# Fitting a helical minibinder to a Bet v I family protein

The target is a flowering-plant protein with a Bet v I/major latex protein domain, a fold known for its internal cavity. Its binding site lies between several helices and a sheet of strands, edged by loops.

Target sequence: MGVTTYTQEFTCSVAPARMFKALILDSDNLIPKLMPKSIKNVELIHGDGGVGSIKQTNFPEGSHFKYLKNRIDALDVDNCVCKYTTIEGDVIGDKLESISYELKFEASGAGCVCKMTSHYHTKGDFVLKEEEIKAGKDQAVGMYKVVEEYLLANPNVYA

The binder was a 63-residue miniprotein with two helices.

Starting sequence: GKSKEEEREEILKALQRFFRDMVEEVRELFENGEITPDEARIAAIAMLMLMPQLSPKLILLGN

Co-folded model of the target and the binder:
């Protein structure tokens, strides 16, 4: 059994408290509205949204993915820090026991710096290599730049 | 009957398509006035949060 760690940092022009509310506290209401063809719903299946709560993301029929269950392990609203764990889903099974995350939104001017650290907890002798995660990192950066470039083309709508 | 490299490439393309479709969906909602610029940025970050959760599909080759 081992742990492989993967860290991402990115910036945006939305304040930390607002990002934290949208992505962590209100994700079950907001995320399906923003990506309705890609995310079927996010259900709070246990708890009230605080520590110990479990949120299940369901993907549409025909998707390559079916669902994810994330448990909230720690929640520091004042400092915009959340720790959570993917405990069940398409990727959790005989090779991967869980993925735990540490997410922090820090102020940077009028926006924020978001730092996400992922810990992949493997089973048995299976070894997860960093290069196997790198493709996901390169895609995430590329996708964020596409959305950011679109938004920069319309600066007056940000007000 | 495929090599591990071929299976890995197929899964990578599926992940790329999944996230590309999400980007296009968010862009369409923004262009249609259905979401604000801040909501589009929030969606982009949500996509980045999903990547580490879904990328392990590449790791599970052979199952």
């Amino acid at each position: 059994m081992g742990v492989t760690t993967y860290t991402q940092e990115f910036t945006c022009s939305v304040a930390p408290a607002r990002m934290f509310k949208a992505l962590i506290l209100d994700s079950d209401n907001l995320i399906p509205k923003l990506m309705p063809k890609s995310i079927k719903n996010v259900e709070l299946i246990h708890g009230d949204g605080g520590v110990g709560s479990i949120k299940q993301t369901n993907f549409p029929e025909g998707s390559h993915f079916k669902y994810l269950k994330n448990r909230i392990d720690a929640l520091d609203v004042d400092n915009c820090v959340c720790k959570y764990t993917t405990i069940e889903g398409d990727v959790i099974g005989d090779k991967l026991e869980s993925i735990s995350y540490e997410l922090k939104f820090e102020a940077s001017g009028a926006g924020c710096v978001c730092k996400m650290t992922s810990h992949y907890h493997t089973k048995g002798d299976f070894v997860l290599k960093e290069e196997e995660i790198k493709a996901g990192k390169d895609q995430a950066v590329g996708m964020y730049k596409v959305v950011e470039e679109y938004l920069l083309a319309n600066p007056n709508v940000y007000a | 009957g495929k090599s591990k490299e071929e299976e890995r490439e197929e899964i990578l393309k599926a992940l790329q398509r999944f996230f590309r479709d999400m980007v296009e969906e968010v862009r369409e909602l923004f262009e249609n006035g259905e979401i604000t610029p801040d909501e589009a940025r929030i969606a982009a970050i949500a996509m980045l949060m999903l990547m580490p959760q879904l990328s392990p599909k590449l790791i599970l080759l052979g199952n």

All structures and effects here came from computation, with no experiment behind them. Each round placed substitutions in the best design so far and was compared with that design. Substituted residues always belong to the binder.

## The second helix and its partners

Round 1 put leucine in place of Arg8 and alanine in place of Met49, and was predicted to diminish binding greatly. Arg8 had formed a salt bridge with the target's Glu132, while Met49 had lain against its Leu23, Leu103 and Met116. Losing either the charge or the greasy bulk could explain why no reliable complex emerged.

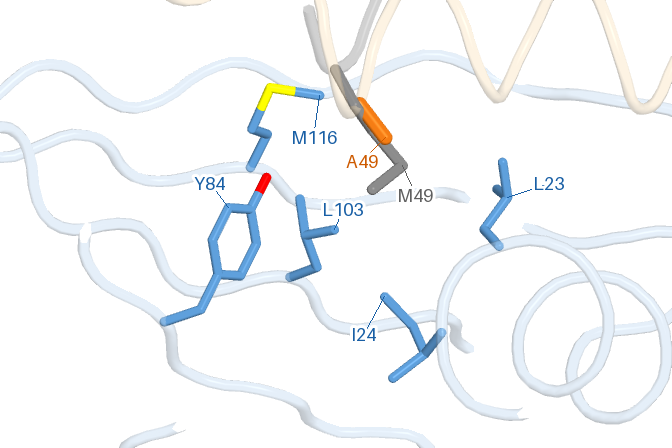
Alanine in place of Met49 near the target's Leu23, Leu103 and Met116, with the old side chain gray, the new orange and target residues blue. The close-ups each come from a single predicted structure, whose polar contacts are dashed; the text follows the consensus of the predictions, so the two can differ.

In round 2, arginine in place of Pro37 and tyrosine in place of Ile59 were predicted to boost binding, and both were carried forward. Proline had rested on the target's Val157 and Tyr158; arginine hydrogen-bonded to the backbone of its Leu151, Asn154 and Pro155. Tyrosine kept isoleucine's contact with the target's Leu128 and added Glu132. The longer reach of either may have helped.

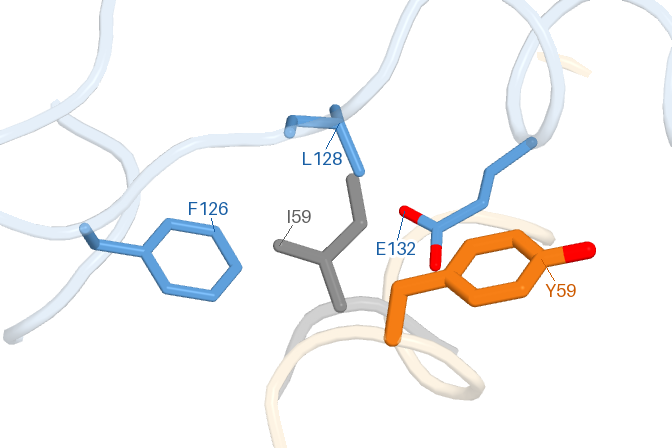
Tyrosine in place of Ile59, beside the target's Phe126, Leu128 and Glu132.

Isoleucine in place of Val26 and alanine in place of Ile42 came in round 3, with a steep predicted fall in binding. Position 26 still met the target's Met35, but alanine only grazed its Ala22, Leu23 and Leu34, probably leaving a gap that Ile42 had filled.

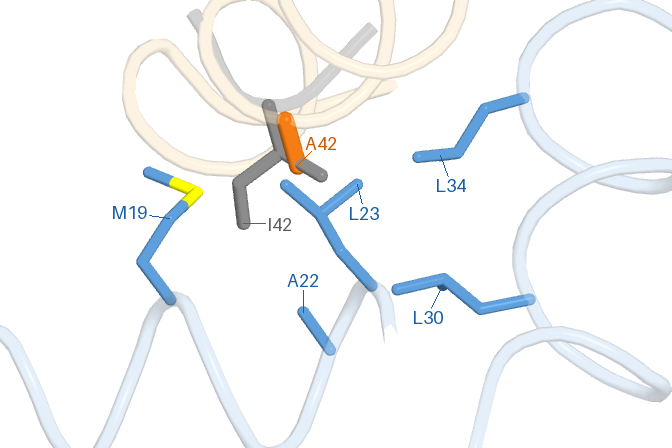
Alanine in place of Ile42, with the target's Ala22, Leu23 and Leu34.

Round 4 tried leucine in place of Val26 and glutamate in place of Ala44, which were predicted to diminish binding sharply. Leucine retained the target's Met35. Ala44 had nestled against the target's Tyr144 and Val147, and glutamate kept only the latter, suggesting a poor fit for a charge on this nonpolar surface.

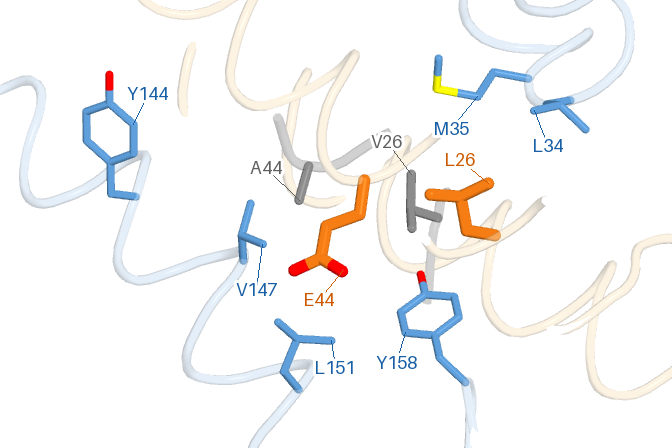
Glutamate in place of Ala44 and leucine in place of Val26, near the target's Met35, Tyr144 and Val147.

With valine in place of Leu48 and glycine in place of Leu50, round 5 diminished predicted binding greatly. No dependable arrangement was found. Leu48 had sat among the target's Phe10, Ala140, Val141 and Tyr144, and Leu50 against its Phe59. Both substitutions removed hydrophobic bulk, and glycine may also have loosened the helix.

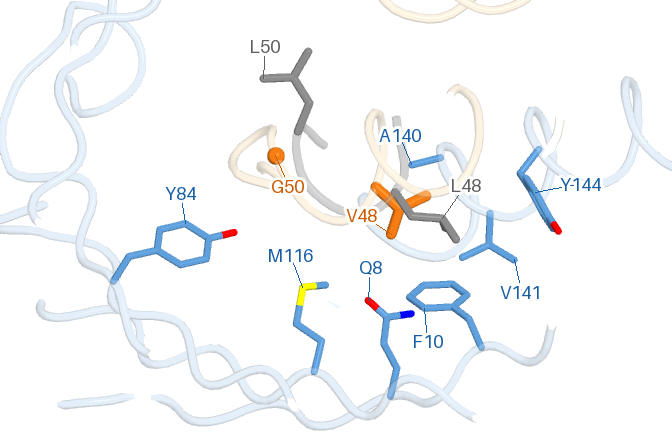
Valine in place of Leu48 and glycine in place of Leu50, with the target's Phe10, Ala140 and Tyr144.

Round 6, phenylalanine in place of Leu50 and tyrosine in place of Leu61, was predicted to diminish binding. The ring at 50 traded the target's Phe59 for its Ile31, Ile39 and Thr57, while position 61 had no lasting partner either way. These contacts offered no clear explanation.

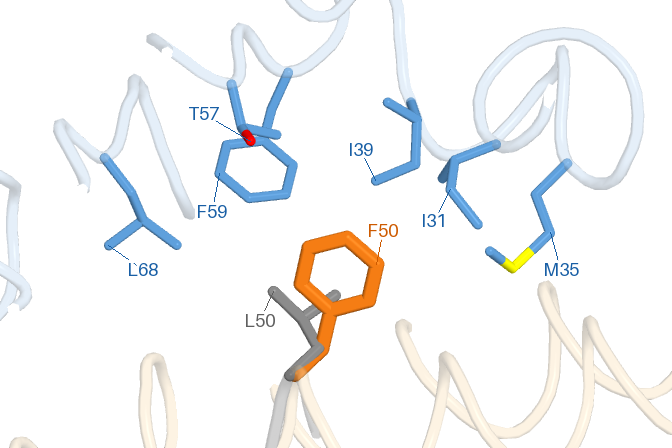
Phenylalanine in place of Leu50, among the target's Ile31, Ile39, Thr57 and Phe59.

Round 7 combined tyrosine in place of Phe18, arginine in place of Leu48 and glutamine in place of Tyr59. Predicted binding dropped heavily, and the binder's placement became uncertain. Phe18 had leaned on the target's Phe59 and Phe65, and Tyr59 on its Leu128 and Glu132. A charge in Leu48's hydrophobic pocket was a plausible cause, though not an isolated one.

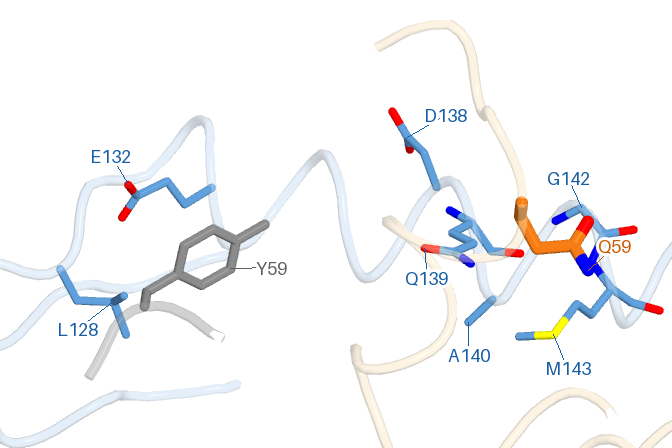
Glutamine in place of Tyr59, overlaid on the earlier design's pose, near the target's Leu128 and Glu132.

## The loops around the site

Tryptophan in place of Arg20 and serine in place of Glu25 were predicted to diminish binding in round 8. Arg20 had merely brushed the target's Met143, and tryptophan found its Val146. Glu25, however, had hydrogen-bonded to the target's Lys37 backbone and to Ser38, a loop that serine seemed too short to hold.

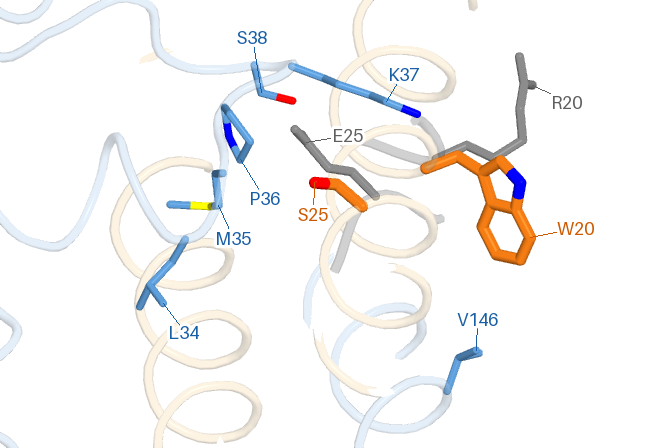
Serine in place of Glu25 and tryptophan in place of Arg20, with the target's Lys37, Ser38 and Val146.

Round 9 brought leucine in place of Ala14, aspartate in place of Arg20 and glutamine in place of Leu60, for a large predicted loss of binding. Position 14 stayed on the target's His64, and aspartate found no regular partner. Glutamine hydrogen-bonded to the target's Val91 backbone but gave up its Leu96 and Phe126, hydrophobic contacts that may have been worth more.

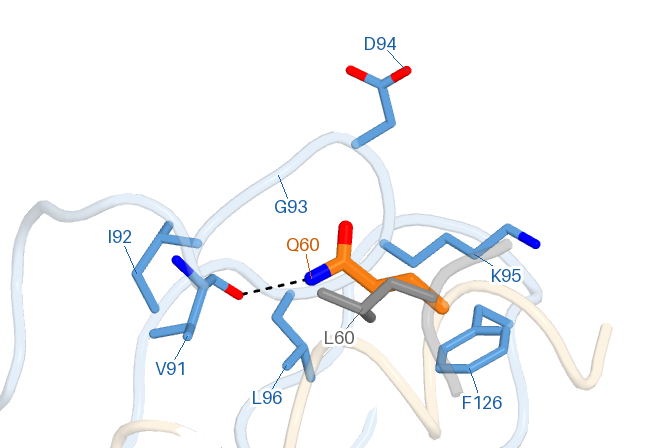
Glutamine in place of Leu60, beside the target's Val91, Lys95, Leu96 and Phe126.

In round 10, leucine in place of Glu31, serine in place of Ala43 and glutamine in place of Lys57 left predicted binding about level and were not kept. Position 31 swapped a hydrogen bond with the target's Tyr150 for contact with its Asn154, and serine kept the target's Met35 but lost Leu34. Glutamine left the target's His64 and Phe65 to bond with its Asp90 backbone. Gains and losses perhaps cancelled.

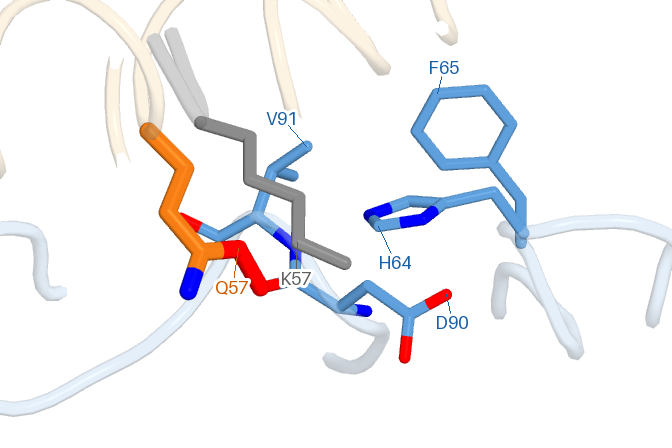
Glutamine in place of Lys57, with the target's His64, Phe65, Asp90 and Val91.

Tyrosine in place of Phe19, with isoleucine in place of both Glu25 and Gln53, was predicted to diminish binding severely in round 11. No trustworthy complex formed. Phe19 had touched the target's Met143, and Gln53 had hydrogen-bonded to its Asn70 and Thr86. Isoleucine's side chain could replace neither those bonds nor Glu25's, a likely cost.

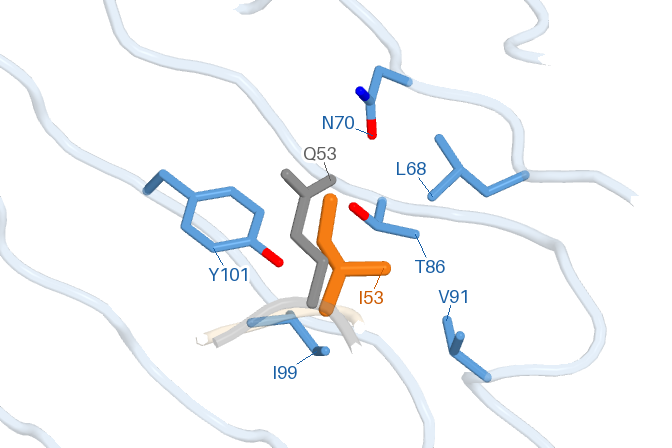
Isoleucine in place of Gln53, near the target's Leu68, Asn70, Thr86 and Tyr101.

Round 12 used phenylalanine in place of Val26 and arginine in place of Asp38, and predicted binding plunged. The model gave no convincing fit. Asp38 had formed a salt bridge with the target's Arg18, so the reversed charge probably brought repulsion. The ring at 26 may also have crowded the target's Met35.

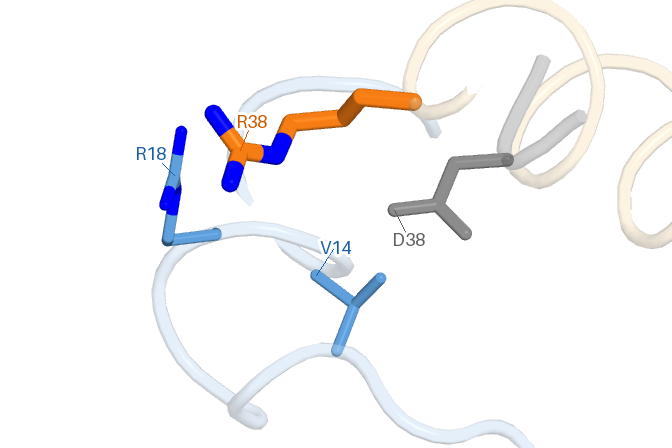
Arginine in place of Asp38, next to the target's Val14 and Arg18.

Methionine in place of Glu25 and valine in place of Leu50, in round 13, were predicted to diminish binding greatly. The binder again lacked a settled position. Methionine had length but no carboxylate for the target's Lys37 and Ser38, and valine may have fallen short of its Phe59.

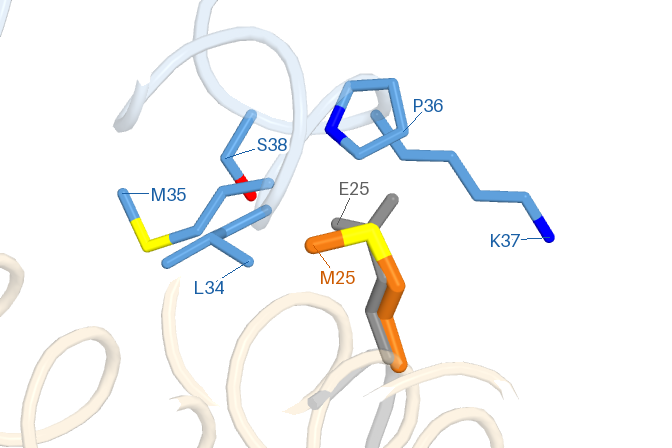
Methionine in place of Glu25, along the target's loop from Met35 to Ser38.

## Along the target's helices

Round 14 placed tyrosine in place of Arg20, phenylalanine in place of Glu34 and asparagine in place of Met51, diminishing predicted binding. Neither ring engaged the target consistently. Asparagine still met the target's Ala140, though a polar amide may suit that spot less than methionine did.

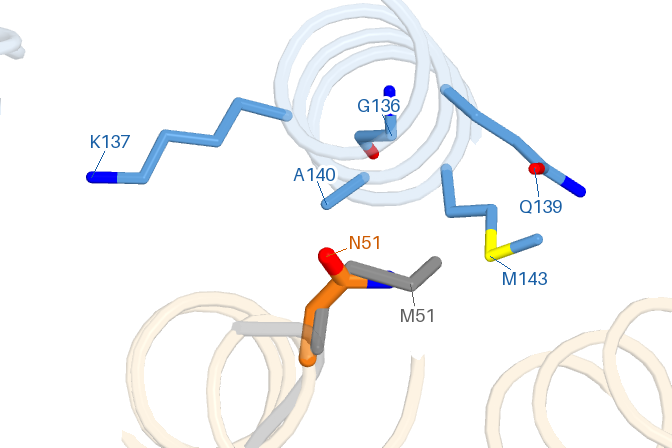
Asparagine in place of Met51, near the target's Gln139, Ala140 and Met143.

Valine in place of Ile45 and phenylalanine in place of Tyr59 made little predicted difference to binding in round 15 and were set aside. Valine lost the target's Cys12 but held its Phe10, Met19, Leu23 and Tyr144. Phenylalanine retained the target's Leu128 and Glu132, suggesting that tyrosine's hydroxyl was dispensable.

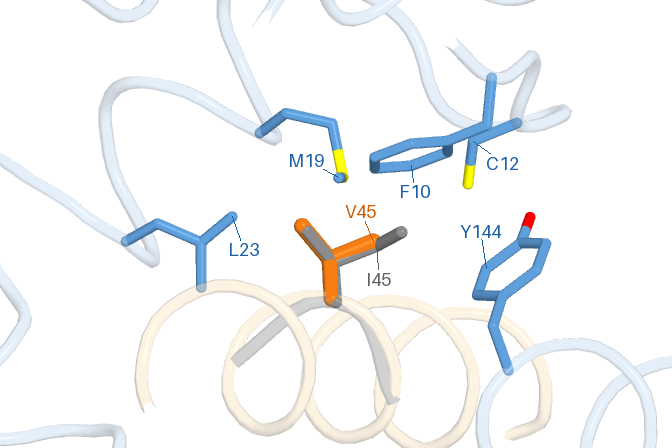
Valine in place of Ile45, among the target's Phe10, Cys12, Met19, Leu23 and Tyr144.

For round 16, arginine in place of Leu15 and proline in place of Asp38 were predicted to diminish binding drastically. Position 15 stayed against the target's Phe65, but proline lost its Val14 and the salt bridge to Arg18. As in round 12, removing that acid was a likely contributor.

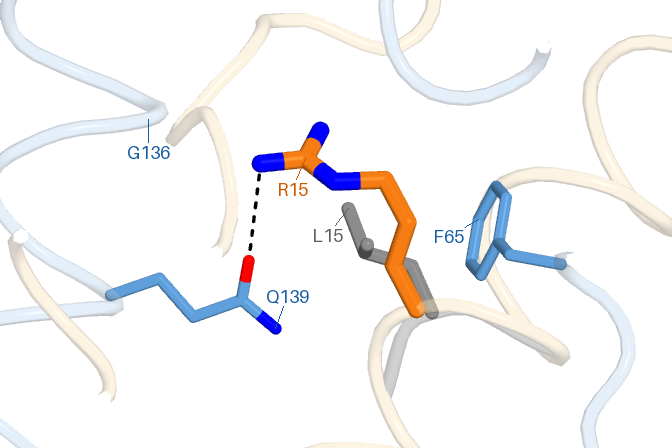
Arginine in place of Leu15, with the target's Phe65, Gly136 and Gln139.

## The sheet and the rim

Round 17 introduced aspartate in place of Pro52 and glutamine in place of Gly62, which were predicted to boost binding and were both adopted. Proline had rested against the target's Tyr101 and Lys137; aspartate made a salt bridge with that lysine. Glycine had lacked a partner, whereas glutamine hydrogen-bonded to the backbone of the target's Val127 and Lys129. Either polar pairing could account for the gain.

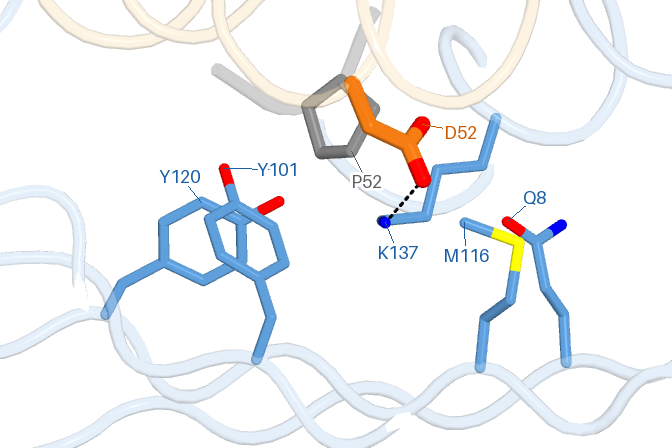
Aspartate in place of Pro52, with the target's Tyr101, Tyr120 and Lys137.

In round 18, valine in place of both Ile11 and Ile45, with glutamate in place of Gln53, boosted predicted binding, and all were kept. Position 11 still only skimmed the target's His64, and Val45 added its Cys12. Glutamate held the hydrogen bond to the target's Asn70 and switched from Thr86 to Tyr84. Since Val45 had appeared in the neutral round 15, glutamate seemed the likelier contributor, though it was never tested alone.

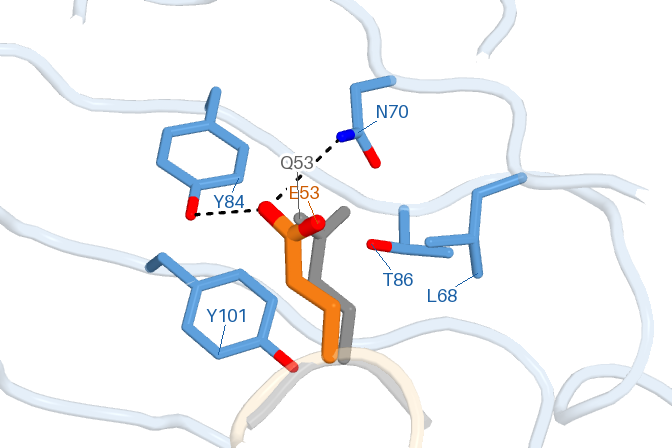
Glutamate in place of Gln53, beside the target's Asn70, Tyr84 and Thr86.

Lysine in place of Arg27 and methionine in place of Leu29 left predicted binding essentially unchanged in round 19 and were not retained. Lysine stayed on the target's Tyr150, and position 29 moved from its Leu34 to Pro36. Both preserved their chemical character, which probably explained the tolerance.

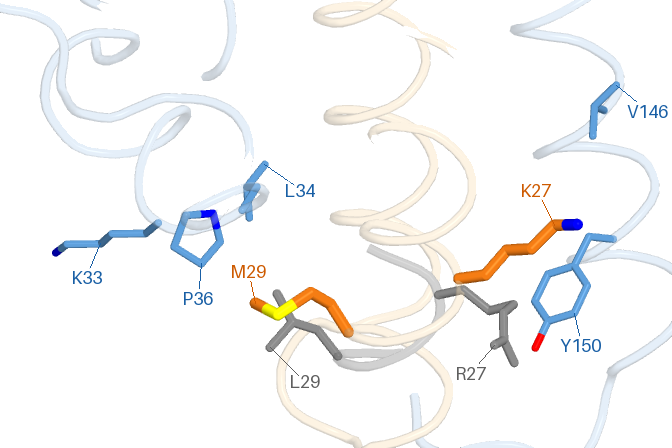
Lysine in place of Arg27 and methionine in place of Leu29, near the target's Leu34, Pro36 and Tyr150.

## The whole interface

The best design overall came from round 18 and carried Val11, Arg37, Val45, Asp52, Glu53, Tyr59 and Gln62. It was predicted to bind far better than the start, with a confidently modelled interface.

Final sequence: GKSKEEEREEVLKALQRFFRDMVEEVRELFENGEITRDEARIAAVAMLMLMDELSPKLYLLQN

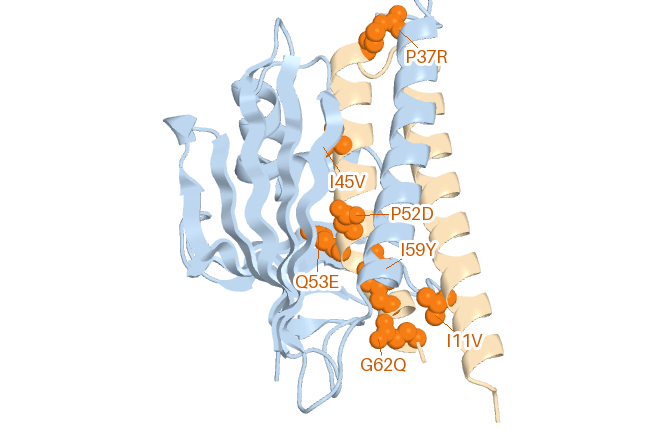
The final complex, with the target pale blue, the binder pale orange and side chains that differ from the start as orange spheres.

Because substitutions came in groups, each position's role remains an inference. The predictions favored a hydrophobic second helix: binder Ile42, Leu48, Met49, Leu50 and Leu60, a small Ala44, and valine or isoleucine at 45. They also favored an aromatic ring at 59 and the original Val26.

Around that core, they favored polar groups with specific partners. These were binder Glu25 for the target's Lys37–Ser38 loop, Asp38 for its Arg18, Asp52 for its Lys137 and Glu53 for its Asn70 and Tyr84, with binder Arg37 and Gln62 reaching the target's backbone. The changes to avoid, by these predictions, were trimming the large hydrophobic anchors, putting charge at 44 or 48, and removing the acids at 25 and 38.